# Substitutions in a minibinder against a DUF4249 domain-containing protein

The target was a DUF4249 domain-containing protein from Bacteroidota.

Target sequence: MKRIYWIYFFLILGLGTACTDVIEIETEASETQLVIDAWVTDESKAQTIKLSLTQPYFDQGNIVPALGATVIVFSEDSIPYPFVDLKNDGNYVWQPKIAGEKILTVGKQYALYVKYGEEEYFSISKVNRVPPIDSVNYFQQKYPVSPPNDLRQEGYQVDFYARDFAGEGDCYWVRAYRNDTLFDKPEQITIAYDGGFSPGGAADGLLFIIPIRAAASPDLYSANDKMKIELFSIPQEAFFFLQLVRTASTNGGIFATVPSNIPTNIQNLDQTNPKKVLGFFAVSAVSSLETVIDGSKAIPKPSGR

Starting minibinder sequence: MERKLLQDIEILKKLGKMSKEERKEYALSITDEPVIVFALKEKNGKRRAKYIIFVKDGKATIYDL

Here is the predicted structure of the unmutated complex.
Amino acid sequence: MKRIYWIYFFLILGLGTACTDVIEIETEASETQLVIDAWVTDESKAQTIKLSLTQPYFDQGNIVPALGATVIVFSEDSIPYPFVDLKNDGNYVWQPKIAGEKILTVGKQYALYVKYGEEEYFSISKVNRVPPIDSVNYFQQKYPVSPPNDLRQEGYQVDFYARDFAGEGDCYWVRAYRNDTLFDKPEQITIAYDGGFSPGGAADGLLFIIPIRAAASPDLYSANDKMKIELFSIPQEAFFFLQLVRTASTNGGIFATVPSNIPTNIQNLDQTNPKKVLGFFAVSAVSSLETVIDGSKAIPKPSGR
Amino acid sequence: MERKLLQDIEILKKLGKMSKEERKEYALSITDEPVIVFALKEKNGKRRAKYIIFVKDGKATIYDL
């Protein structure tokens, strides 16, 4: 009995001393980073700022909410707009208290303040003008080959019509919904610098080019589908951020897996602190149009479409 | 954004030694643009925002954090 215990004792010690997996696990992993998804609109509805944490290892797909933060948006007129995470899910929400109440006014600057633990973050963004959406039309489309990723081979393709303002420097983000579901894949990001150019556009401004008009249909629609198109004004920095997100995309939503090499406009207040944050702060004016697809109202397929 | 107003250690040290009215006058002396200034106070070797100073149209407003 004593010799058998010595054999098991040495076997246990041998197993303990061969902890190569434990040593490898104890090597320094990548730092957990705060992700701030702060996209506020001039709409009179609930506004949401999402705070989450990156995971330090490759096999993790989970989104971890960042809880207990202070999140405030300030106008240039010193008016505070607090965002509160009532559900403890990392979604910090501002609600209108009266009908028509909104945070943003076109032409004004707004500042983001975030306190998370011992860290404080800051950003500034300006609300740029957005043109109205004049109309939508749609036509029957059938692709010769089934597209990838469960995209529809046939249905209705929607084009939206709007005119960019005269002058350069206007940036936009086009968002589309099918039956109240946003098309949110990185490859579905449609952004415009100057909305496309139609030379000889008179005093009516410049019509958006065909690739931008088609942003209403990241996928095809069926008859009786509800569609909504949203045209966001964005700062130029937001245009380049989204462009980089689209190019560097992995799976998930725009902020689900933001690569650490994508520049942010959100800074640590203490520049002596090397702690990084990911994500972006932007403030947008929004034009929208929604309709229900009615096959009797479809137009003949336009030339070149 | 006025980077100098957020992150200049000498500005932050000056603001930390001022009264509330002195901070307003100082902010107006260094800019006339619409800017937001965080007044950081050092405590136990850590810098924390205590005030936000808004400058617009020749006026300064302080928000206490």
């Amino acid at each position: 009995m004593k010799r058998i215990y010595w054999i098991y004792f040495f076997l246990i010690l041998g197993l303990g001393t061969a902890c190569t997996d434990v040593i490898e696990i104890e090597t320094e992993a990548s730092e957990t980073q705060l992700v701030i998804d702060a996209w506020v609109t001039d709409e009179s509805k609930a506004q949401t700022i999402k705070l989450s944490l990156t995971q330090p290892y490759f096999d993790q797909g989970n989104i971890v909410p960042a809880l207990g933060a202070t999140v405030i948006v300030f106008s240039e007129d010193s008016i505070p707009y607090p965002f509160v995470d009532l559900k403890n899910d990392g979604n910090y929400v501002w609600q209108p208290k009266i009908a028509g109440e909104k945070i943003l006014t076109v032409g004004k600057q707004y500042a983001l303040y975030v306190k998370y633990g011992e860290e404080e973050y800051f950003s500034i963004s300006k609300v740029n003008r957005v043109p109205p959406i004049d109309s939508v039309n749609y036509f029957q489309q059938k692709y010769p080959v089934s597209p990838p990723n469960d995209l529809r081979q046939e249905g209705y393709q929607v084009d939206f019509y709007a005119r960019d303002f005269a002058g350069e420097g206007d940036c936009y983000w086009v968002r589309a919904y099918r039956n109240d579901t946003l098309f949110d894949k990185p490859e579905q990001i449609t952004i415009a610098y100057d909305g496309g150019f139609s030379p000889g556009g008179a005093a009516d401004g410049l019509l958006f080019i065909i690739p931008i008009r088609a942003a209403a249909s990241p996928d095809l629609y069926s008859a009786n589908d509800k569609m909504k198109i949203e045209l966001f004004s964005i700062p130029q920095e937001a245009f380049f951020f989204l462009q980089l997100v689209r190019t560097a995309s992995t799976n998930g939503g725009i902020f689900a897996t933001v690569p650490s090499n994508i520049p942010t406009n959100i800074q640590n207040l203490d520049q002596t602190n090397p702690k990084k944050v990911l994500g972006f702060f932007a403030v947008s004016a929004v034009s929208s149009l929604e309709t229900v697809i009615d096959g009797s109202k479809a137009i003949p397929k336009p030339s070149g479409r | 954004m006025e980077r100098k107003l957020l992150q200049d250690i000498e500005i932050l040290k000056k603001l930390g030694k001022m009264s509330k009215e002195e901070r307003k006058e100082y902010a107006l002396s260094i800019t006339d643009e619409p800017v937001i200034v965080f007044a950081l106070k050092e405590k136990n070797g850590k810098r924390r925002a205590k005030y936000i100073i808004f400058v617009k149209d020749g006026k300064a407003t302080i928000y206490d954090l």

All structures and binding effects here were computed rather than measured, and may be mistaken.

## F38I

The F38I variant was predicted to keep roughly the affinity of its parent, the starting design. Phe38, in the binder's first strand, lay against target Phe122 and Leu269, and isoleucine reached both in a shifted pose. A branched aliphatic side chain apparently served about as well as the ring, but the substitution was not kept.

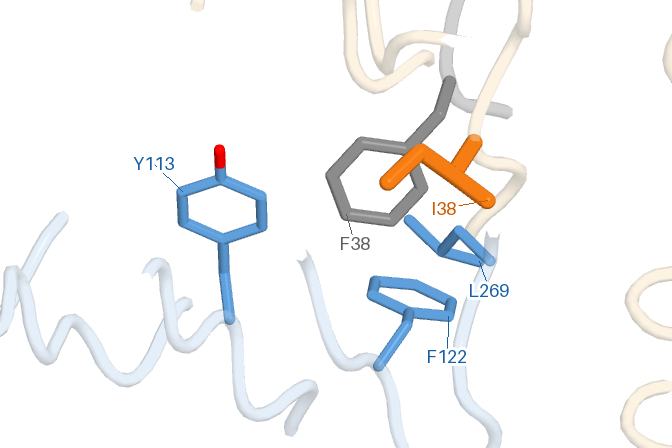
F38I beside target Tyr113, Phe122 and Leu269, with the old side chain in gray, the new one in orange and target residues in blue. These views use one predicted model apiece and draw its polar contacts as dashes; a bond that most other predictions lack is treated as absent in the text.

## R3S

The modelled affinity of the R3S variant seemed about the same as the parent's. Arg3, in the binder's N-terminal loop, had only grazed target Gln267 and Gln271. The pose moved, and Ser3 made a backbone hydrogen bond to target Gln109. That bond brought no evident net gain, and the parent stayed.

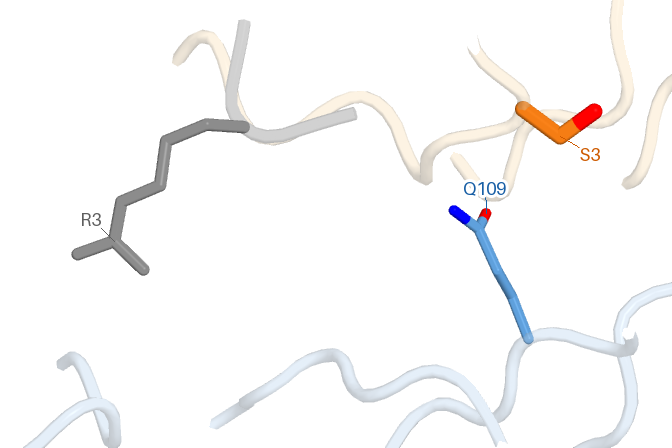
R3S and target Gln109, with the old binder laid onto the new pose.

## L40M

The predicted effect of L40M on binding was neutral. Leu40, in the binder's first strand, brushed target Leu269, while methionine brushed target Glu120 instead, so one marginal contact replaced another. The pose shifted and binder Arg3 picked up hydrogen bonds to target Glu76 and Gln109, but the variant was not carried forward.

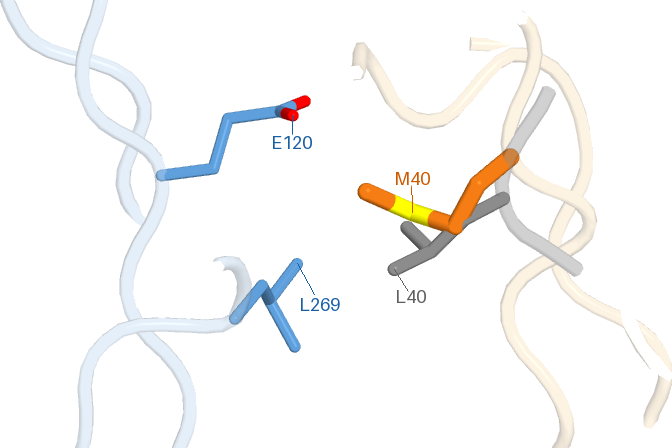
L40M with target Glu120 and Leu269.

## R3L

When R3L was introduced into the parent, predicted binding improved greatly. Where arginine had hardly engaged the target, Leu3 settled in a new pose against target Glu76, Gln109 and Ile124, with a backbone hydrogen bond to Gln109. Binder Lys46 also gained a salt bridge to target Asp270.

Serine had made a backbone bond to the same residue without benefit, so the gain probably came from leucine's nonpolar bulk, which can cover an isoleucine and the methylene groups of polar neighbours. This variant became the parent.

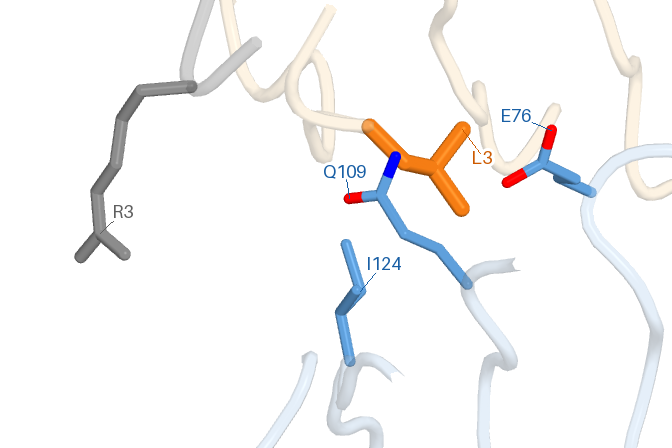
R3L with target Glu76, Gln109 and Ile124, the old binder superposed on the new pose.

## F38N

The F38N variant was predicted to lose a great deal of affinity. In the new parent, binder Phe38 sat against target Tyr113, Phe122 and Leu269, whereas asparagine scarcely reached Leu269. The pose shifted, and although the binder's N-terminal loop found other contacts, Leu3 lost its packing with target Glu76 and its bond to Gln109. Taken with F38I, this suggested that position 38 needed hydrophobic bulk, which a small amide could not supply. Phe38 stayed.

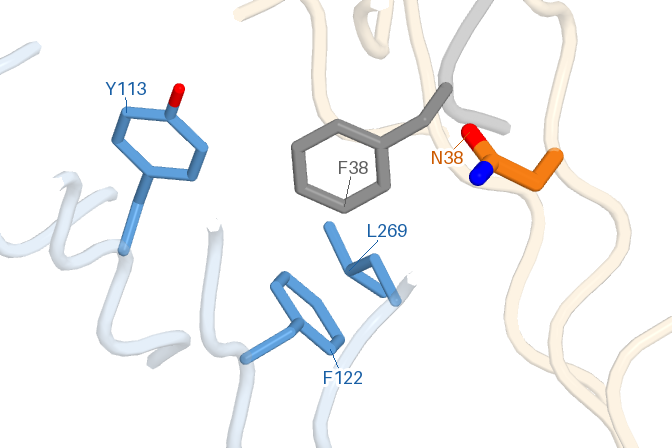
F38N with target Tyr113, Phe122 and Leu269.

## L3Q

The computed affinity of the L3Q variant was lower than the parent's. Glutamine gave up leucine's packing and backbone hydrogen bond, leaving only a glancing contact with target Gln109. As the pose moved, binder Met1 lost its own bond to that residue, and binder Tyr63 left target Ile72. Glutamine is no shorter than leucine, so nonpolar character again looked like the useful property, and Leu3 was retained.

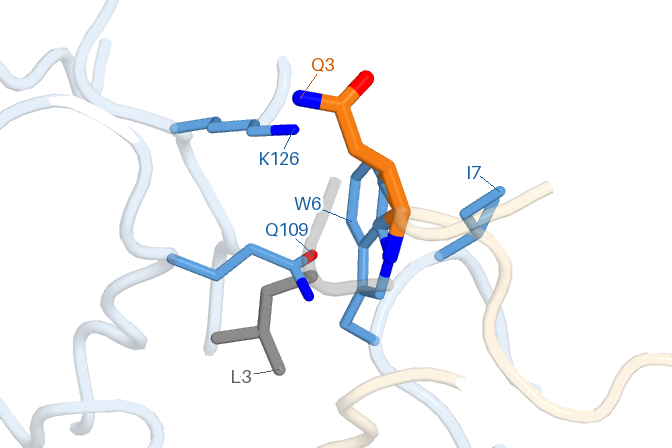
L3Q with target Trp6, Ile7, Gln109 and Lys126, the old binder overlaid on the new pose.

## L5I

The modelled effect of L5I on binding was negative. Leu5, in the binder's N-terminal loop, rested on target Phe122, and isoleucine kept that contact while adding target Ile124. However, binder Leu3 came away from target Glu76, and binder Arg48 lost its hydrogen bond to the backbone of target Glu118. Branching at the beta carbon may have constrained the loop, costing more than the added contact returned. Leu5 stayed.

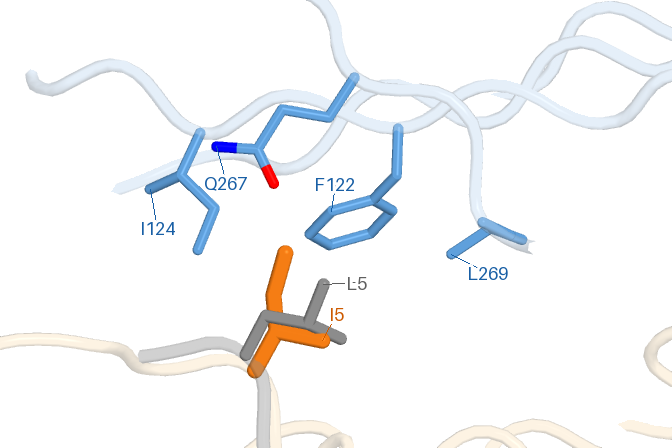
L5I among target Phe122, Ile124, Gln267 and Leu269.

## L65R

Introducing L65R weakened predicted binding severely. The binder's C-terminal residue lay against target Tyr113 whether it was leucine or arginine. Binder Tyr63 lost contact with target Pro80, while new hydrogen bonds formed elsewhere to target Leu269, Asp270 and Asn273. These contacts did not readily explain so large a loss; possibly a charged group was costly to desolvate where leucine had fitted. The variant was dropped.

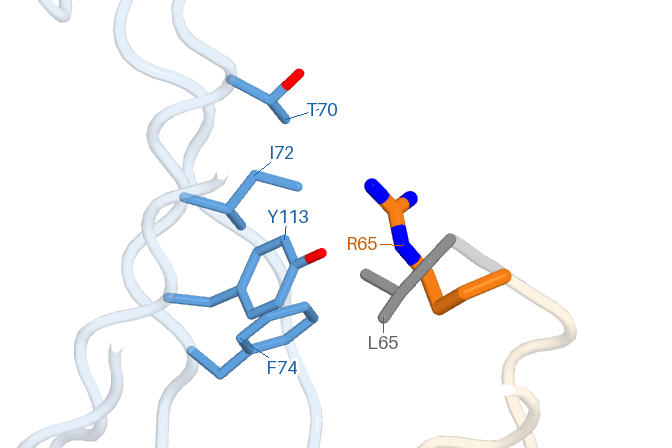
L65R with target Thr70, Ile72, Phe74 and Tyr113.

## K56Y

The K56Y variant was expected to bind about as well as the parent. Lys56, in the binder's second strand, formed salt bridges with Glu76 and Asp77 in a target loop. Tyrosine lay against both and hydrogen-bonded to Glu76, which apparently made up for the missing charge. With no clear advantage to the exchange, Lys56 remained.

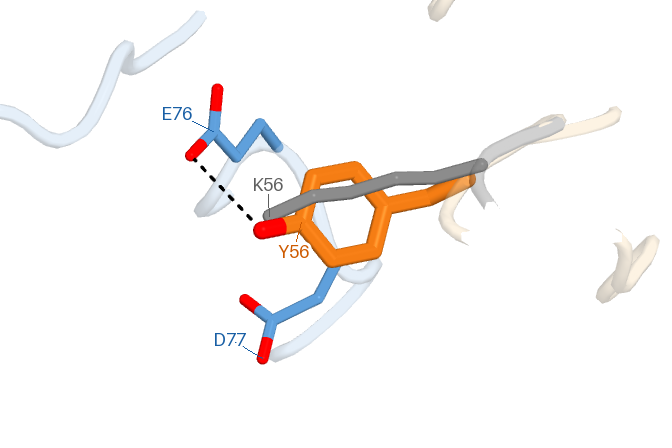
K56Y beside target Glu76 and Asp77.

## K46S

The predicted affinity of the K46S variant fell below the parent's. Lys46, in the binder's second strand, had formed salt bridges with target Glu119 and Asp270 and a hydrogen bond to the backbone of target Glu118. Serine made no lasting contact, and binder Arg48 also lost its bond to that backbone. A short, neutral side chain presumably lacked both the reach and the charge for this acidic patch, and the parent was unchanged.

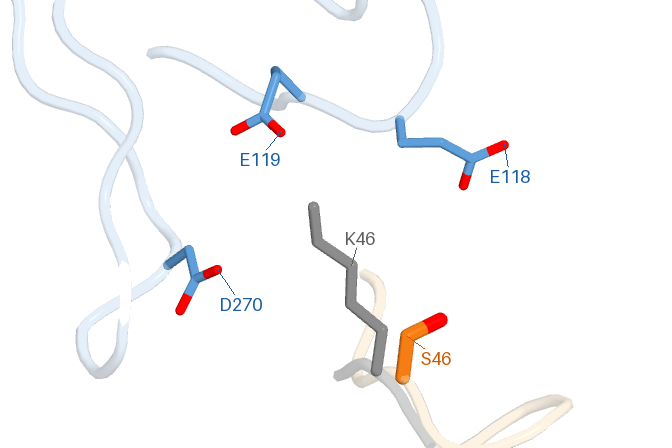
K46S with target Glu118, Glu119 and Asp270.

## L65N

L65N had a negative effect on computed binding. At the binder's C terminus, asparagine replaced leucine's packing against target Tyr113 with hydrogen bonds to Tyr113 and Glu120. Binder Lys46 and Arg47 gained contacts too, but binder Ile36, Ile52 and Tyr63 separated from target Phe122, Phe74 and Ile72, respectively.

Hydrogen bonds at a surface largely replace bonds to water, so they probably could not repay the lost hydrophobic packing. Both polar replacements at position 65 had now fared worse than leucine, which was kept.

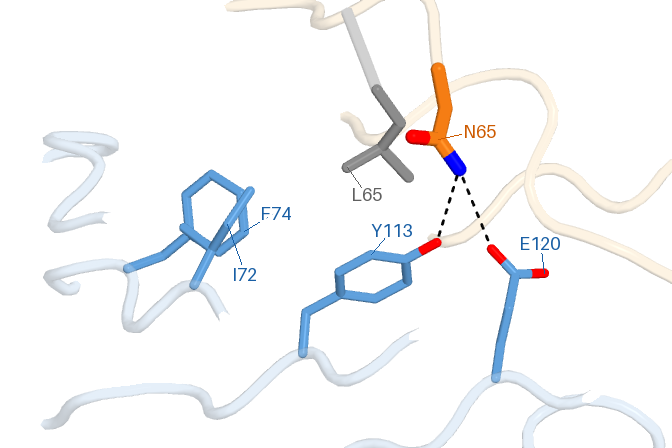
L65N with target Ile72, Phe74, Tyr113 and Glu120.

## F54T

When F54T was placed in the parent, modelled binding became much weaker. Phe54, in the binder's second strand, had covered target Phe74 and Ser78. Threonine still touched Ser78 and added a hydrogen bond to it, but no longer reached Phe74. The salt bridge from binder Lys46 to target Asp270 also disappeared. Loss of the contact between the aromatic rings was the likeliest cause, and Phe54 stayed.

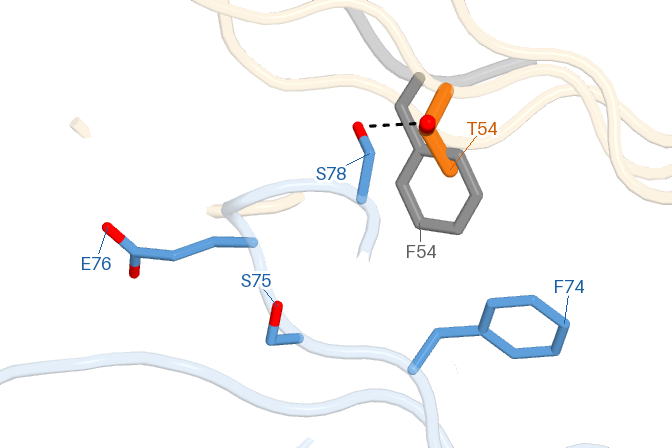
F54T with target Phe74, Ser75, Glu76 and Ser78.

## Q7N

The Q7N variant was predicted to gain affinity. Gln7, in the binder's N-terminal loop, had simply leaned on target Gln271, whereas Asn7 hydrogen-bonded to it through both backbone and side chain. Shortening the side chain by a methylene may have positioned the amide better. Binder Lys46 again lost its salt bridge to target Asp270, suggesting that this pairing was dispensable. The variant, carrying R3L/Q7N, became the parent.

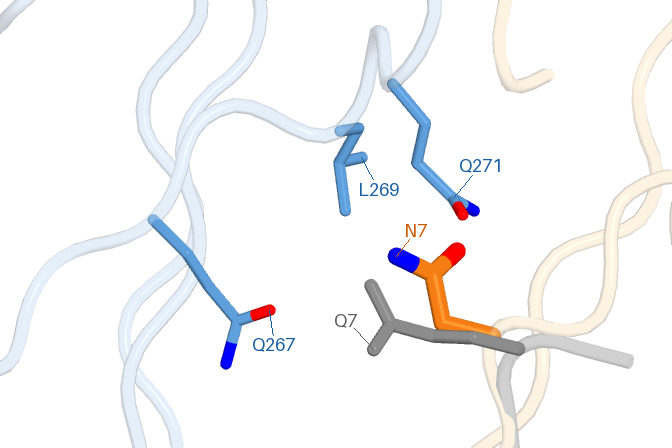
Q7N with target Gln267, Leu269 and Gln271.

## L12Q

The modelled affinity of the L12Q variant was higher than the parent's. Leu12, in the binder's first helix, had no persistent contact with the target, and glutamine only skimmed target Gln271, while binder Leu3 lost its packing against target Gln109. The contacts did not account for the gain, although a polar residue may have suited the edge of the interface better. The substitution was kept.

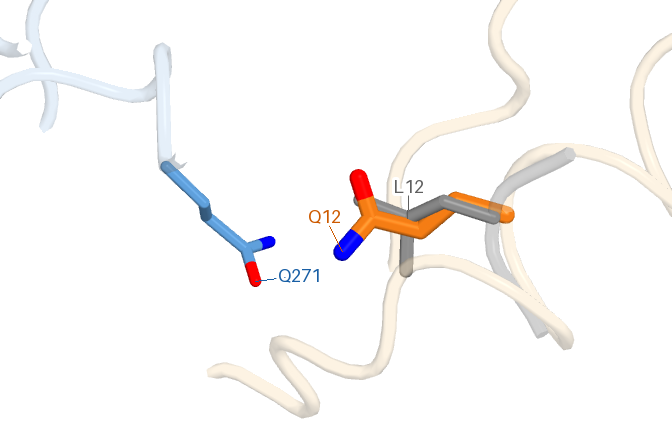
L12Q near target Gln271.

## R3L/Q7N/L12Q and what the target favored

The best design overall carried R3L/Q7N/L12Q. It was predicted to bind far better than the starting design, and its interface was modelled with confidence.

Final sequence: MELKLLNDIEIQKKLGKMSKEERKEYALSITDEPVIVFALKEKNGKRRAKYIIFVKDGKATIYDL

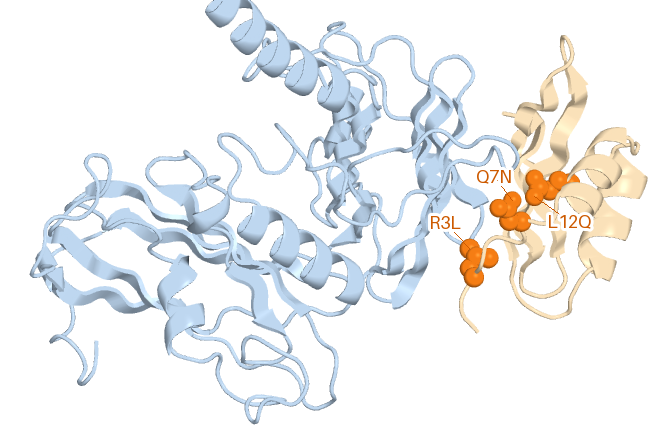
The whole final complex, with the target in pale blue, the binder in pale orange and side chains that differ from the start as orange spheres.

The predictions favored a binder that covered the target's strands with hydrophobic side chains. Binder Leu5, Ile36 and Phe38 gathered around target Phe122; binder Ile52, Phe54 and Tyr63 around target Phe74; and binder Phe38 and Leu65 against target Tyr113. Position 38 accepted phenylalanine or isoleucine, position 54 preferred phenylalanine to threonine, and leucine was the best residue tried at positions 3, 5 and 65. Positions 36, 52 and 63 were never varied, so their roles rested on contacts alone.

Polar side chains were favored mainly opposite the target's loops: asparagine at binder position 7 and glutamine at 12 near target Gln271, lysine over serine at 46 near the acidic residues, and either lysine or tyrosine at 56 beside target Glu76 and Asp77. Binder Lys46 was not among the final contacts, however, so its value may have depended on the parent.

The predictions argued against beta branching at position 5 and, above all, against trading hydrophobic packing at positions 3, 38, 54 or 65 for a polar or charged side chain, even when the replacement offered new hydrogen bonds.